Shaping a nanobody against a limonene-1,2-epoxide hydrolase domain

The target is a limonene-1,2-epoxide hydrolase domain-containing protein from an Actinomycetes bacterium, and the binder is a 119-residue nanobody. Every structure and binding outcome here is a computer prediction, not a measurement.

Target sequence: MTTIMTPGQLVSDFISAFNNRDLDAALAMVDDECEYDNVPMGKVVGPEGMRASLAPFIGGCDQVEWLVSHQVESGSMHAGVVMNERVDRFHLGDHWLEIAVAGLFVIRNGRIVLWRDYFDKQTFLDQMSA

Starting nanobody: QVKLEESGGGLVQAGRSLRLSCAASEHIDSFYMMGWFRQAPGKERESVAVILVGRGATSYADSVKGRFTISRDNAKKTLYLQMNSLKPEDTAVYYCAAKSYKNPLYPSWGQGTQVTVSS

Backbone model:
């Protein structure tokens, strides 16, 4: 019996890569022109730009726990959409930072072409400054 | 536009120490996160040390824990990296990076300073 990869499984693997702090594995799943969109803060394009944005934060943490509570998917690996609700937890120094996130992912031809996270900007900035 | 300028690099024998400085064009409190990164020839740029400016919480790459210390001097608008017990594998261009409250997603980068550790 052959298990067919689904858009939801791809996104679950993507989140798992961050939980392992394996940015190389995560970025191998995105398209060369993937849009990484942090809605309250701005966008970057492509794995090089995504690495520059993500590496300081992910590489600075000693633990990452992105916990998906709900996820829905539609379509196929050729053309799919995934949405999830999660809490992104980061351990830095001796404390945890937490931000609730709703994520939208668009898949084309086996790769993530859009990763759009909705979250409260002030909550994020308060946790970084407190 | 934020400017970051690294200094303090150079050629040093293994086992010795260097202190890198990163002078910022703005007060340190305008950034929520700062860090040091390095890139050896033919390799990807990697995180070395990171600080949450407000809380002072720090984190280090496993390869430098116990040897490197990140710190700052707010009055001088300067971030530091104290590098002790240097090894040849620490040879790289070292970059300072900062994320500001104004542009929180994409860090500003310095031009880099070369550190070469001879055996």
């Amino acid at each position: 019996m052959t298990t067919i990869m689904t858009p939801g499984q791809l996104v679950s693997d993507f989140i798992s890569a961050f939980n392992n702090r394996d940015l190389d594995a995560a970025l191998a799943m995105v398209d060369d022109e993937c849009e990484y969109d942090n809605v309250p803060m701005g966008k970057v394009v492509g794995p090089e730009g995504m690495r520059a944005s993500l590496a300081p934060f992910i590489g600075g943490c000693d633990q990452v726990e992105w916990l998906v509570s709900h996820q829905v998917e539609s379509g196929s690996m050729h053309a799919g959409v995934v949405m999830n609700e999660r809490v992104d937890r980061f351990h830095l120094g001796d404390h945890w930072l937490e931000i609730a996130v709703a994520g939208l992912f668009v898949i084309r031809n086996g790769r993530i072409v859009l990763w759009r996270d909705y979250f409260d900007k002030q909550t994020f900035l308060d946790q970084m400054s407190a | 536009q934020v400017k970051l300028e690294e200094s303090g690099g150079g050629l040093v024998q293994a086992g010795r120490s260097l202190r890198l400085s990163c002078a910022a064009s703005e007060h340190i409190d305008s950034f929520y996160m700062m860090g040091w990164f390095r890139q050896a020839p033919g390799k990807e740029r990697e995180s070395v040390a990171v600080i949450l400016v407000g809380r002072g919480a720090t984190s280090y790459a496993d390869s430098v824990k116990g040897r490197f210390t990140i710190s700052r001097d707010n009055a001088k608008k300067t971030l530091y990296l104290q590098m002790n017990s240097l090894k040849p594998e620490d040879t790289a261009v070292y970059y300072c990076a900062a994320k500001s409250y104004k542009n929180p997603l994409y860090p500003s980068w310095g031009q880099g300073t070369q550190v070469t550790v001879s055996s």

Residues are numbered sequentially along each chain, with no antibody numbering scheme, and mutations are always in the nanobody.

The starting design sits across helices and strands of the target. Its CDR1 loop meets target Phe57, Phe124 and Met128, while CDR2 covers target Gly60, Leu92 and Met128. CDR3 reaches from target Asn38 and Met41 past Ser53 to Leu125. In the framework, Phe37 rests against target Pro56, and Glu44 forms a salt bridge with target Arg51.

Problem: Tyr32 lies against target Phe124 and Met128, Ala57 grazes target Leu92 and His95, and Tyr101 meets target Leu125 and Ser129. Does p.Tyr32Ala/p.Ala57Leu/p.Tyr101Glu improve binding?

Solution: No, the prediction is a regression, with no reliable placement on the target. Removing both aromatic rings and putting a charge beside a leucine could explain it, though no mutation is tested alone.

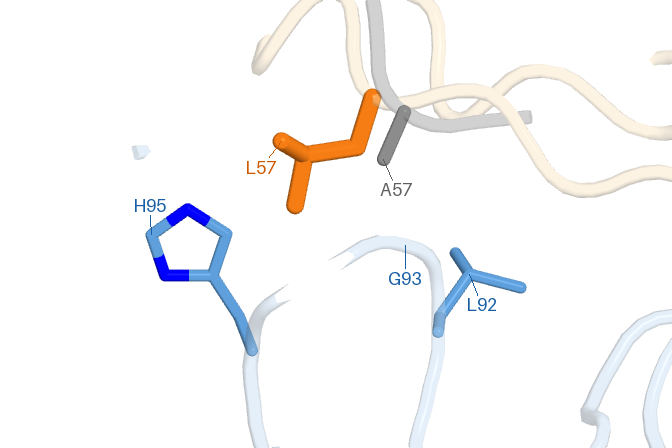
The p.Ala57Leu site near target Leu92, Gly93 and His95, with the old side chain gray, the new one orange and target residues blue. Throughout, dashed lines are the polar contacts of just the one model drawn; the description keeps to bonds found in a majority of the models.

Problem: Met33 touches target Phe57. Ser59 touches target Leu92 and hydrogen-bonds to the backbone of target Gly60. Should we worry that p.Met33Trp/p.Ser59Tyr might wreck binding?

Solution: Yes, binding is predicted to worsen, and no convincing pose emerges. Either large ring might crowd the interface.

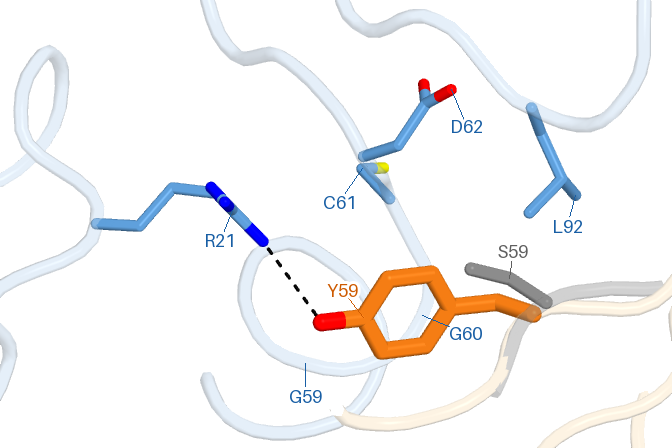
The p.Ser59Tyr site with target Gly60, Asp62 and Leu92.

Problem: Arg55 leans on target Ala130. What outcome is expected from p.Arg55Ser?

Solution: Binding is likely impaired, and the pose becomes uncertain. Serine is probably too short to reach the end of the target chain.

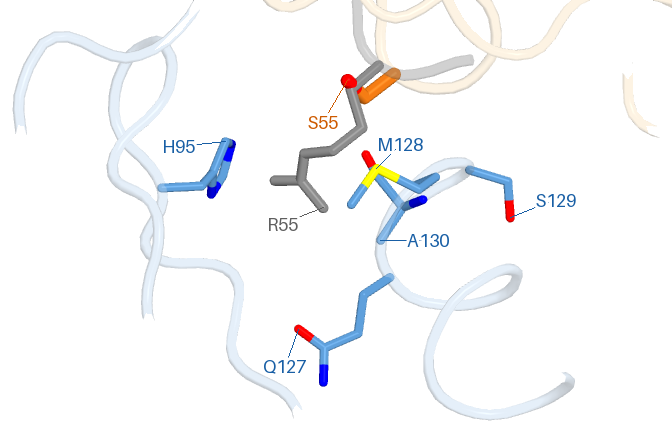
The p.Arg55Ser site with target Gln127, Met128, Ser129 and Ala130.

Problem: Ala57 only brushes target Leu92 and His95. How does p.Ala57Ile change predicted affinity?

Solution: Predicted affinity rises, and this becomes the best design so far. Ile57 settles against target His95, apparently filling space that alanine leaves empty. Arg55 also gains target Met128 and Ser129, and Leu105 gains target Met41.

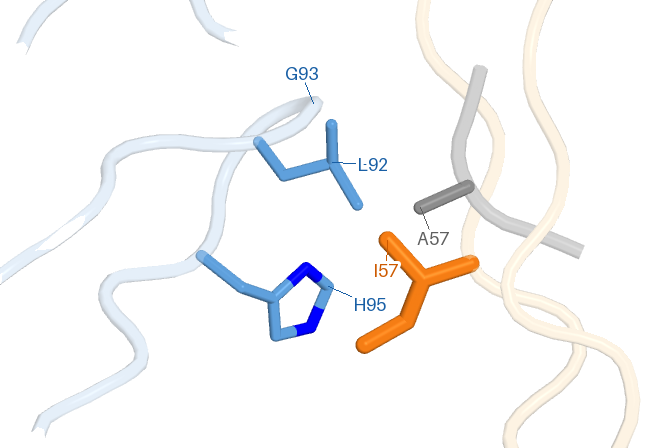
The p.Ala57Ile site with target Leu92, Gly93 and His95.

Problem: Met33 contacts target Phe57, and Tyr106 lies along target Val44, Gly49 and Ala52. Is p.Met33Phe/p.Tyr106Ile a stronger binder?

Solution: Yes, it is predicted to be far stronger, and both mutations are kept. Phe33 meets target Pro56 as well as Phe57, while Ile106 trades target Gly49 for Ser53. An aromatic ring plausibly suits the proline and phenylalanine, but this step cannot divide the credit.

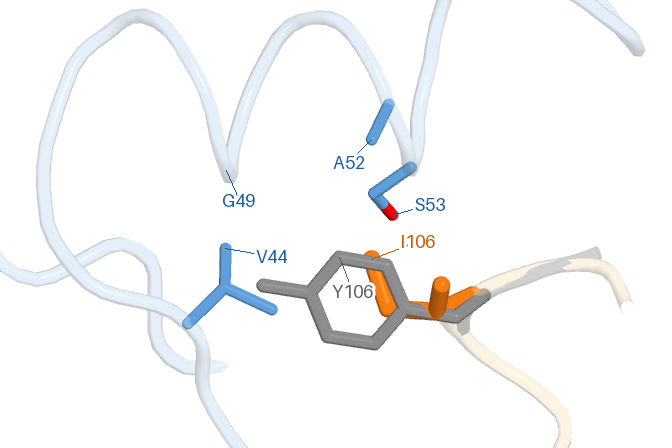
The p.Tyr106Ile site with target Val44, Gly49, Ala52 and Ser53.

Problem: Phe33 now rests against target Pro56 and Phe57. Would p.Phe33Leu tighten or loosen the grip?

Solution: Loosen it greatly, the prediction says, so Phe33 stays. Leucine reaches the same partners, but Ile57 loses target Leu92 and Ile106 loses target Ala52 and Ser53, despite some gains elsewhere. The flat ring seems to offer a fit that greasiness alone does not.

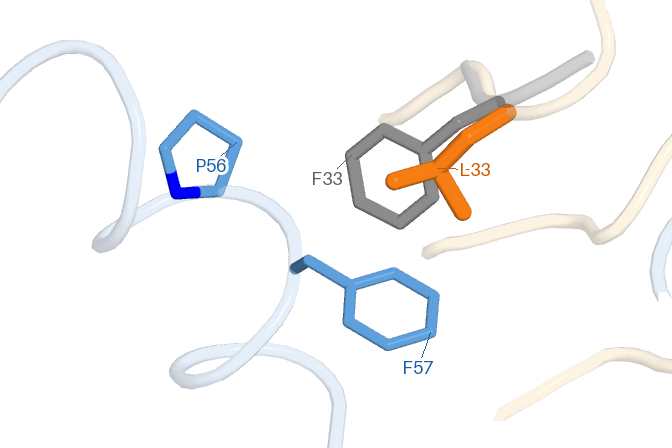
The p.Phe33Leu site with target Pro56 and Phe57.

Problem: Leu52 touches target Leu92, Leu97 and Met128, while Ile28 and Asn103 make no lasting contact. Is p.Ile28Leu/p.Leu52Ile/p.Asn103Asp an improvement?

Solution: Yes, a predicted improvement, and all three carry forward. Ile52 exchanges target Leu92 for Phe57, Tyr101 gains target Met128, and Leu105 regains target Val44. Leu28 and Asp103 stay off the interface, so a better fit at position 52 is a tempting but unproven explanation.

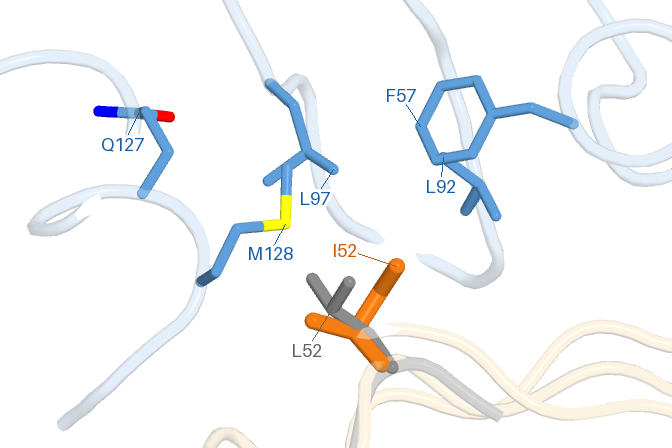
The p.Leu52Ile site with target Phe57, Leu92, Leu97 and Met128.

Problem: Ile52 sits among target Phe57, Leu97 and Met128, and Ser59 bonds to the backbone of target Gly60. Is p.Ile52Glu/p.Ser59Asp cause for worry?

Solution: Yes, predicted binding is far worse, with no dependable pose. Burying carboxylates beside nonpolar residues is probably costly, and either could be responsible.

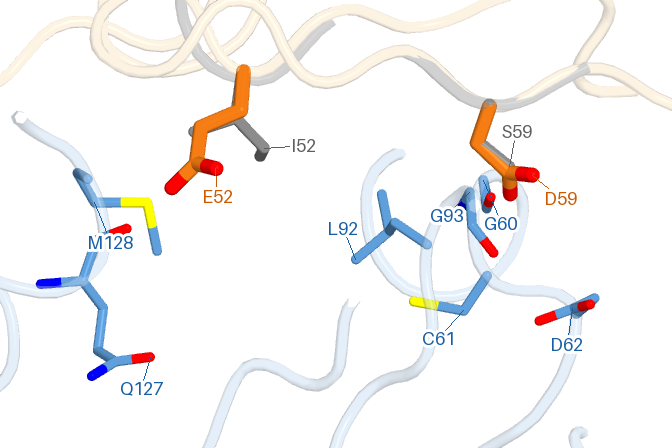
The p.Ile52Glu/p.Ser59Asp variant laid onto the earlier design's pose, with target Gly60, Asp62, Leu92 and Met128.

Problem: Phe33 contacts target Pro56 and Phe57, and Ile57 contacts target Leu92 and His95. What should we expect from p.Phe33Met/p.Ile57Ala?

Solution: Binding is likely much impaired against the best design so far. Met33 keeps the same partners, but Ala57 only skims target Leu92 and Gly93, and Ile52 slips off target Phe57 and Leu97. Restoring these starting residues presumably leaves the interface less well filled.

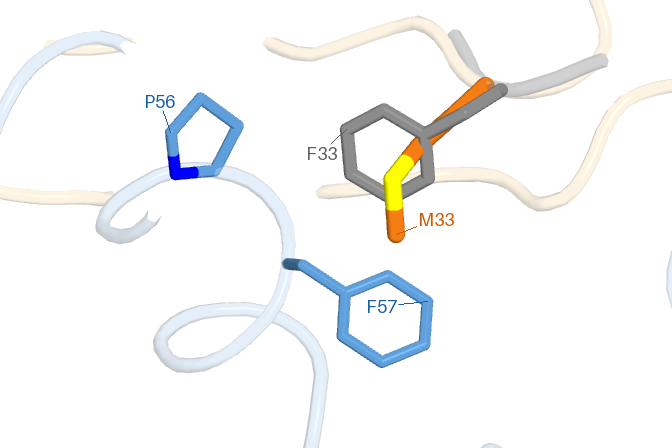
The p.Phe33Met site with target Pro56 and Phe57.

Problem: With Phe33 still against target Pro56 and Phe57, what does p.Phe33Val do to predicted affinity?

Solution: Predicted affinity falls steeply. Valine holds no steady contact, apparently being too short. Tyr101 also loses target Met128, and Leu105 loses target Met41.

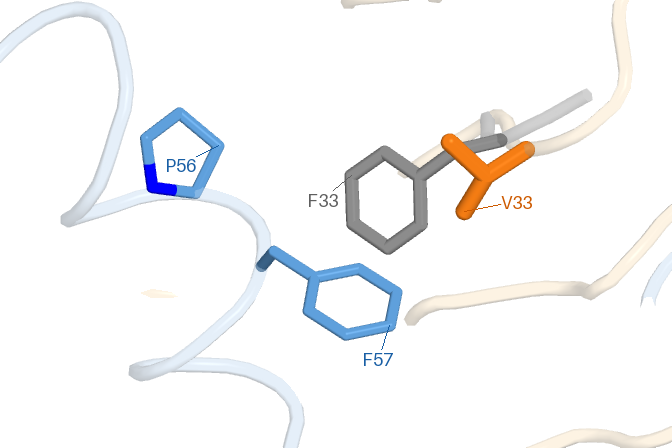
The p.Phe33Val site with target Pro56 and Phe57.

Problem: Phe33 meets target Pro56 and Phe57, and Thr58 grazes target Leu92 and Gly93. Arg55 runs along target Gln127, Met128 and Ser129, bonding to the Gln127 backbone. Does p.Phe33Tyr/p.Arg55Lys/p.Thr58Ile bind more strongly?

Solution: No, it is modelled as much weaker. Tyr33 adds a hydrogen bond to the backbone of target Pro56, Lys55 bonds to target Ser129 instead, and Ile58 stays marginal. Ile52, Tyr101 and Leu105 each lose a partner, so the new bond may come at the price of fit. No single mutation can be blamed.

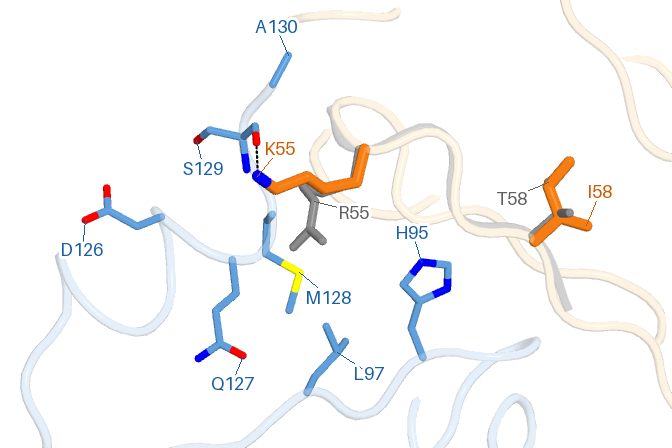
The p.Arg55Lys/p.Thr58Ile sites with target His95, Gln127, Met128 and Ser129.

Problem: Thr58 skirts target Leu92 and Gly93, Tyr101 covers target Leu125 and Met128, and Ile106 meets target Val44, Ala52 and Ser53. Would p.Thr58Ile/p.Tyr101Leu/p.Ile106Leu tighten or loosen the grip?

Solution: Neither, by the prediction, and the mutations are not kept. Leu106 has the same partners, Leu101 retains target Leu125, and Ile58 remains peripheral. These sites seem tolerant of nonpolar swaps, although opposing effects could cancel.

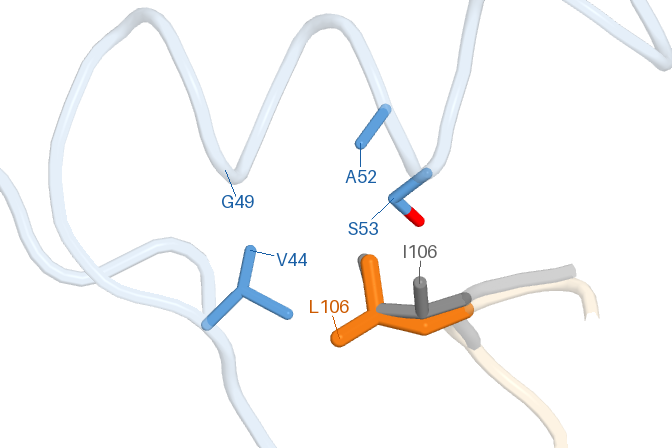
The p.Ile106Leu site with target Val44, Gly49, Ala52 and Ser53.

Problem: Ser59 touches target Leu92 and bonds to the backbone of target Gly60. Does p.Ser59Asp alone improve binding?

Solution: No, a large regression is predicted, with no trustworthy pose, so this mutation does damage even without Glu52. Aspartate cannot donate a hydrogen bond as serine does, and nearby target Asp62 may repel it. The earlier result with tyrosine is also consistent with a site that wants something small and neutral.

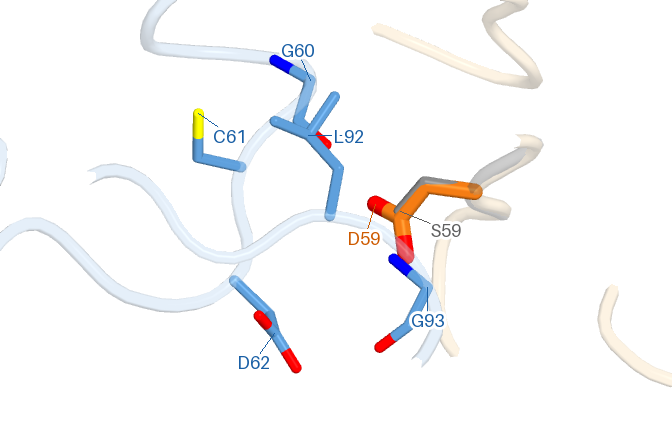
The p.Ser59Asp variant laid onto the earlier design's pose, with target Gly60, Asp62 and Leu92.

Problem: Phe33 lies against target Pro56 and Phe57, and Tyr101 against target Leu125 and Met128. Might p.Phe33Trp/p.Tyr101Trp spoil binding?

Solution: Yes, it is predicted to worsen sharply. Both tryptophans keep those partners, while Ile52 shifts from target Phe57 to Leu92. Excess bulk is possible, but the contacts do not explain so large a drop.

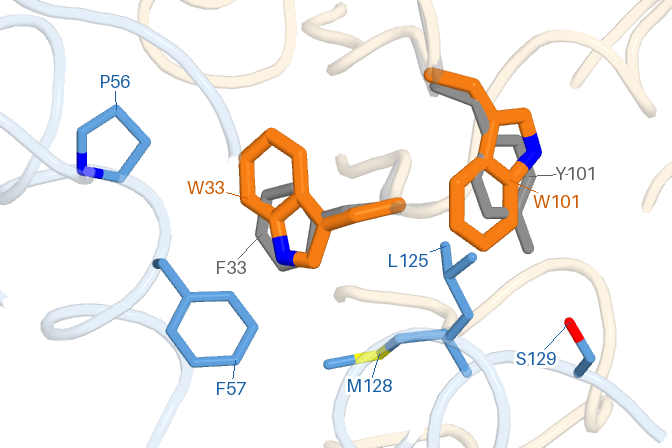
The p.Phe33Trp/p.Tyr101Trp sites with target Pro56, Phe57, Leu125 and Met128.

Problem: Lys99 hydrogen-bonds to the backbone of target Ser53. What is the expected outcome of p.Lys99Tyr?

Solution: Binding is likely improved, making this the best design so far. Tyr99 keeps that bond, adds another to the backbone of target Phe57, and lays its ring against target Pro56 and Phe57. Phe33 trades target Pro56 for Leu92, and Ile52 gives up target Phe57. Tyrosine probably suits this helix by serving both its polar backbone and its nonpolar side chains.

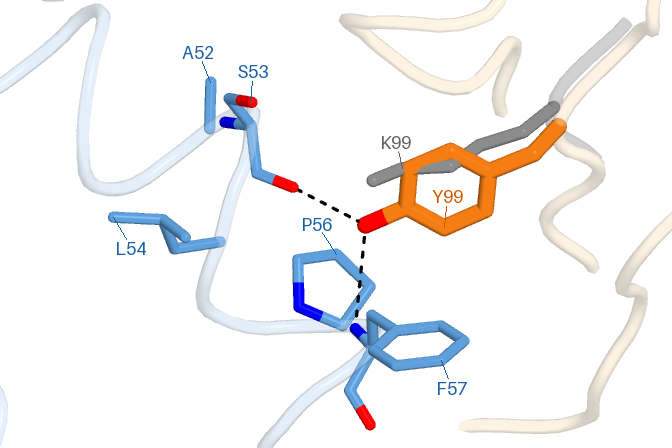
The p.Lys99Tyr site with target Ser53, Pro56 and Phe57.

Problem: Tyr101 contacts target Leu125 and Met128. How does predicted affinity respond to p.Tyr101Phe?

Solution: Predicted affinity holds steady, and Tyr101 stays. Phenylalanine touches the same residues, suggesting that the hydroxyl contributes little.

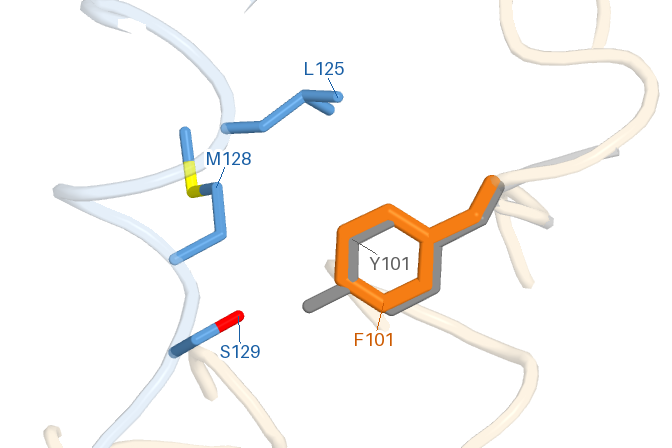
The p.Tyr101Phe site with target Leu125, Met128 and Ser129.

The best design overall carries p.Ile28Leu/p.Met33Phe/p.Leu52Ile/p.Ala57Ile/p.Lys99Tyr/p.Asn103Asp/p.Tyr106Ile. It is predicted to bind far better than the start, with a confidently modelled interface.

Final nanobody: QVKLEESGGGLVQAGRSLRLSCAASEHLDSFYFMGWFRQAPGKERESVAVIIVGRGITSYADSVKGRFTISRDNAKKTLYLQMNSLKPEDTAVYYCAAYSYKDPLIPSWGQGTQVTVSS

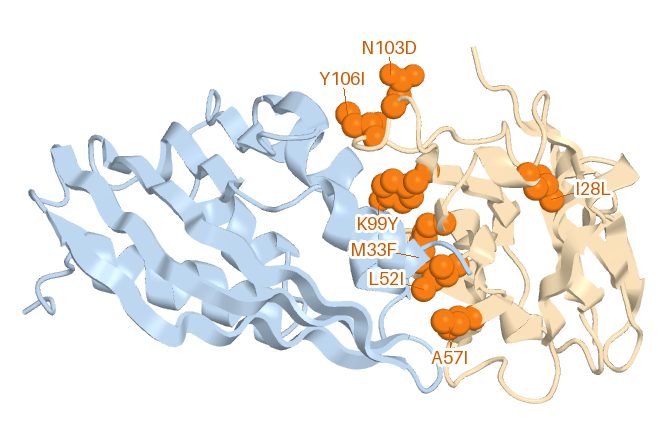
The whole final complex, with the target pale blue, the nanobody pale orange and side chains that differ from the start as orange spheres.

So what does this target want? The predictions favor aromatic rings around target Pro56 and Phe57, with phenylalanine at nanobody position 33 and a hydrogen-bonding tyrosine at 99. They favor isoleucine at 57 against target Leu92 and His95, and a branched nonpolar residue at 52 against target Leu97 and Met128. Position 55 does best with arginine reaching along the target's tail, and 59 with a small, neutral serine.

Tyr32 against target Phe124 and Met128, and Leu105 against target Asn38 and Met41 to Lys43, also carry the modelled interface, though neither is tested alone. Position 101 appears content with tyrosine, phenylalanine or perhaps leucine, and 106 with isoleucine or leucine.

The predictions argue against shrinking Phe33 or Arg55 and against aspartate at 59. Less directly, they discourage tyrosine or tryptophan at 33, bulk at 59, and negative charges facing the target's nonpolar patches.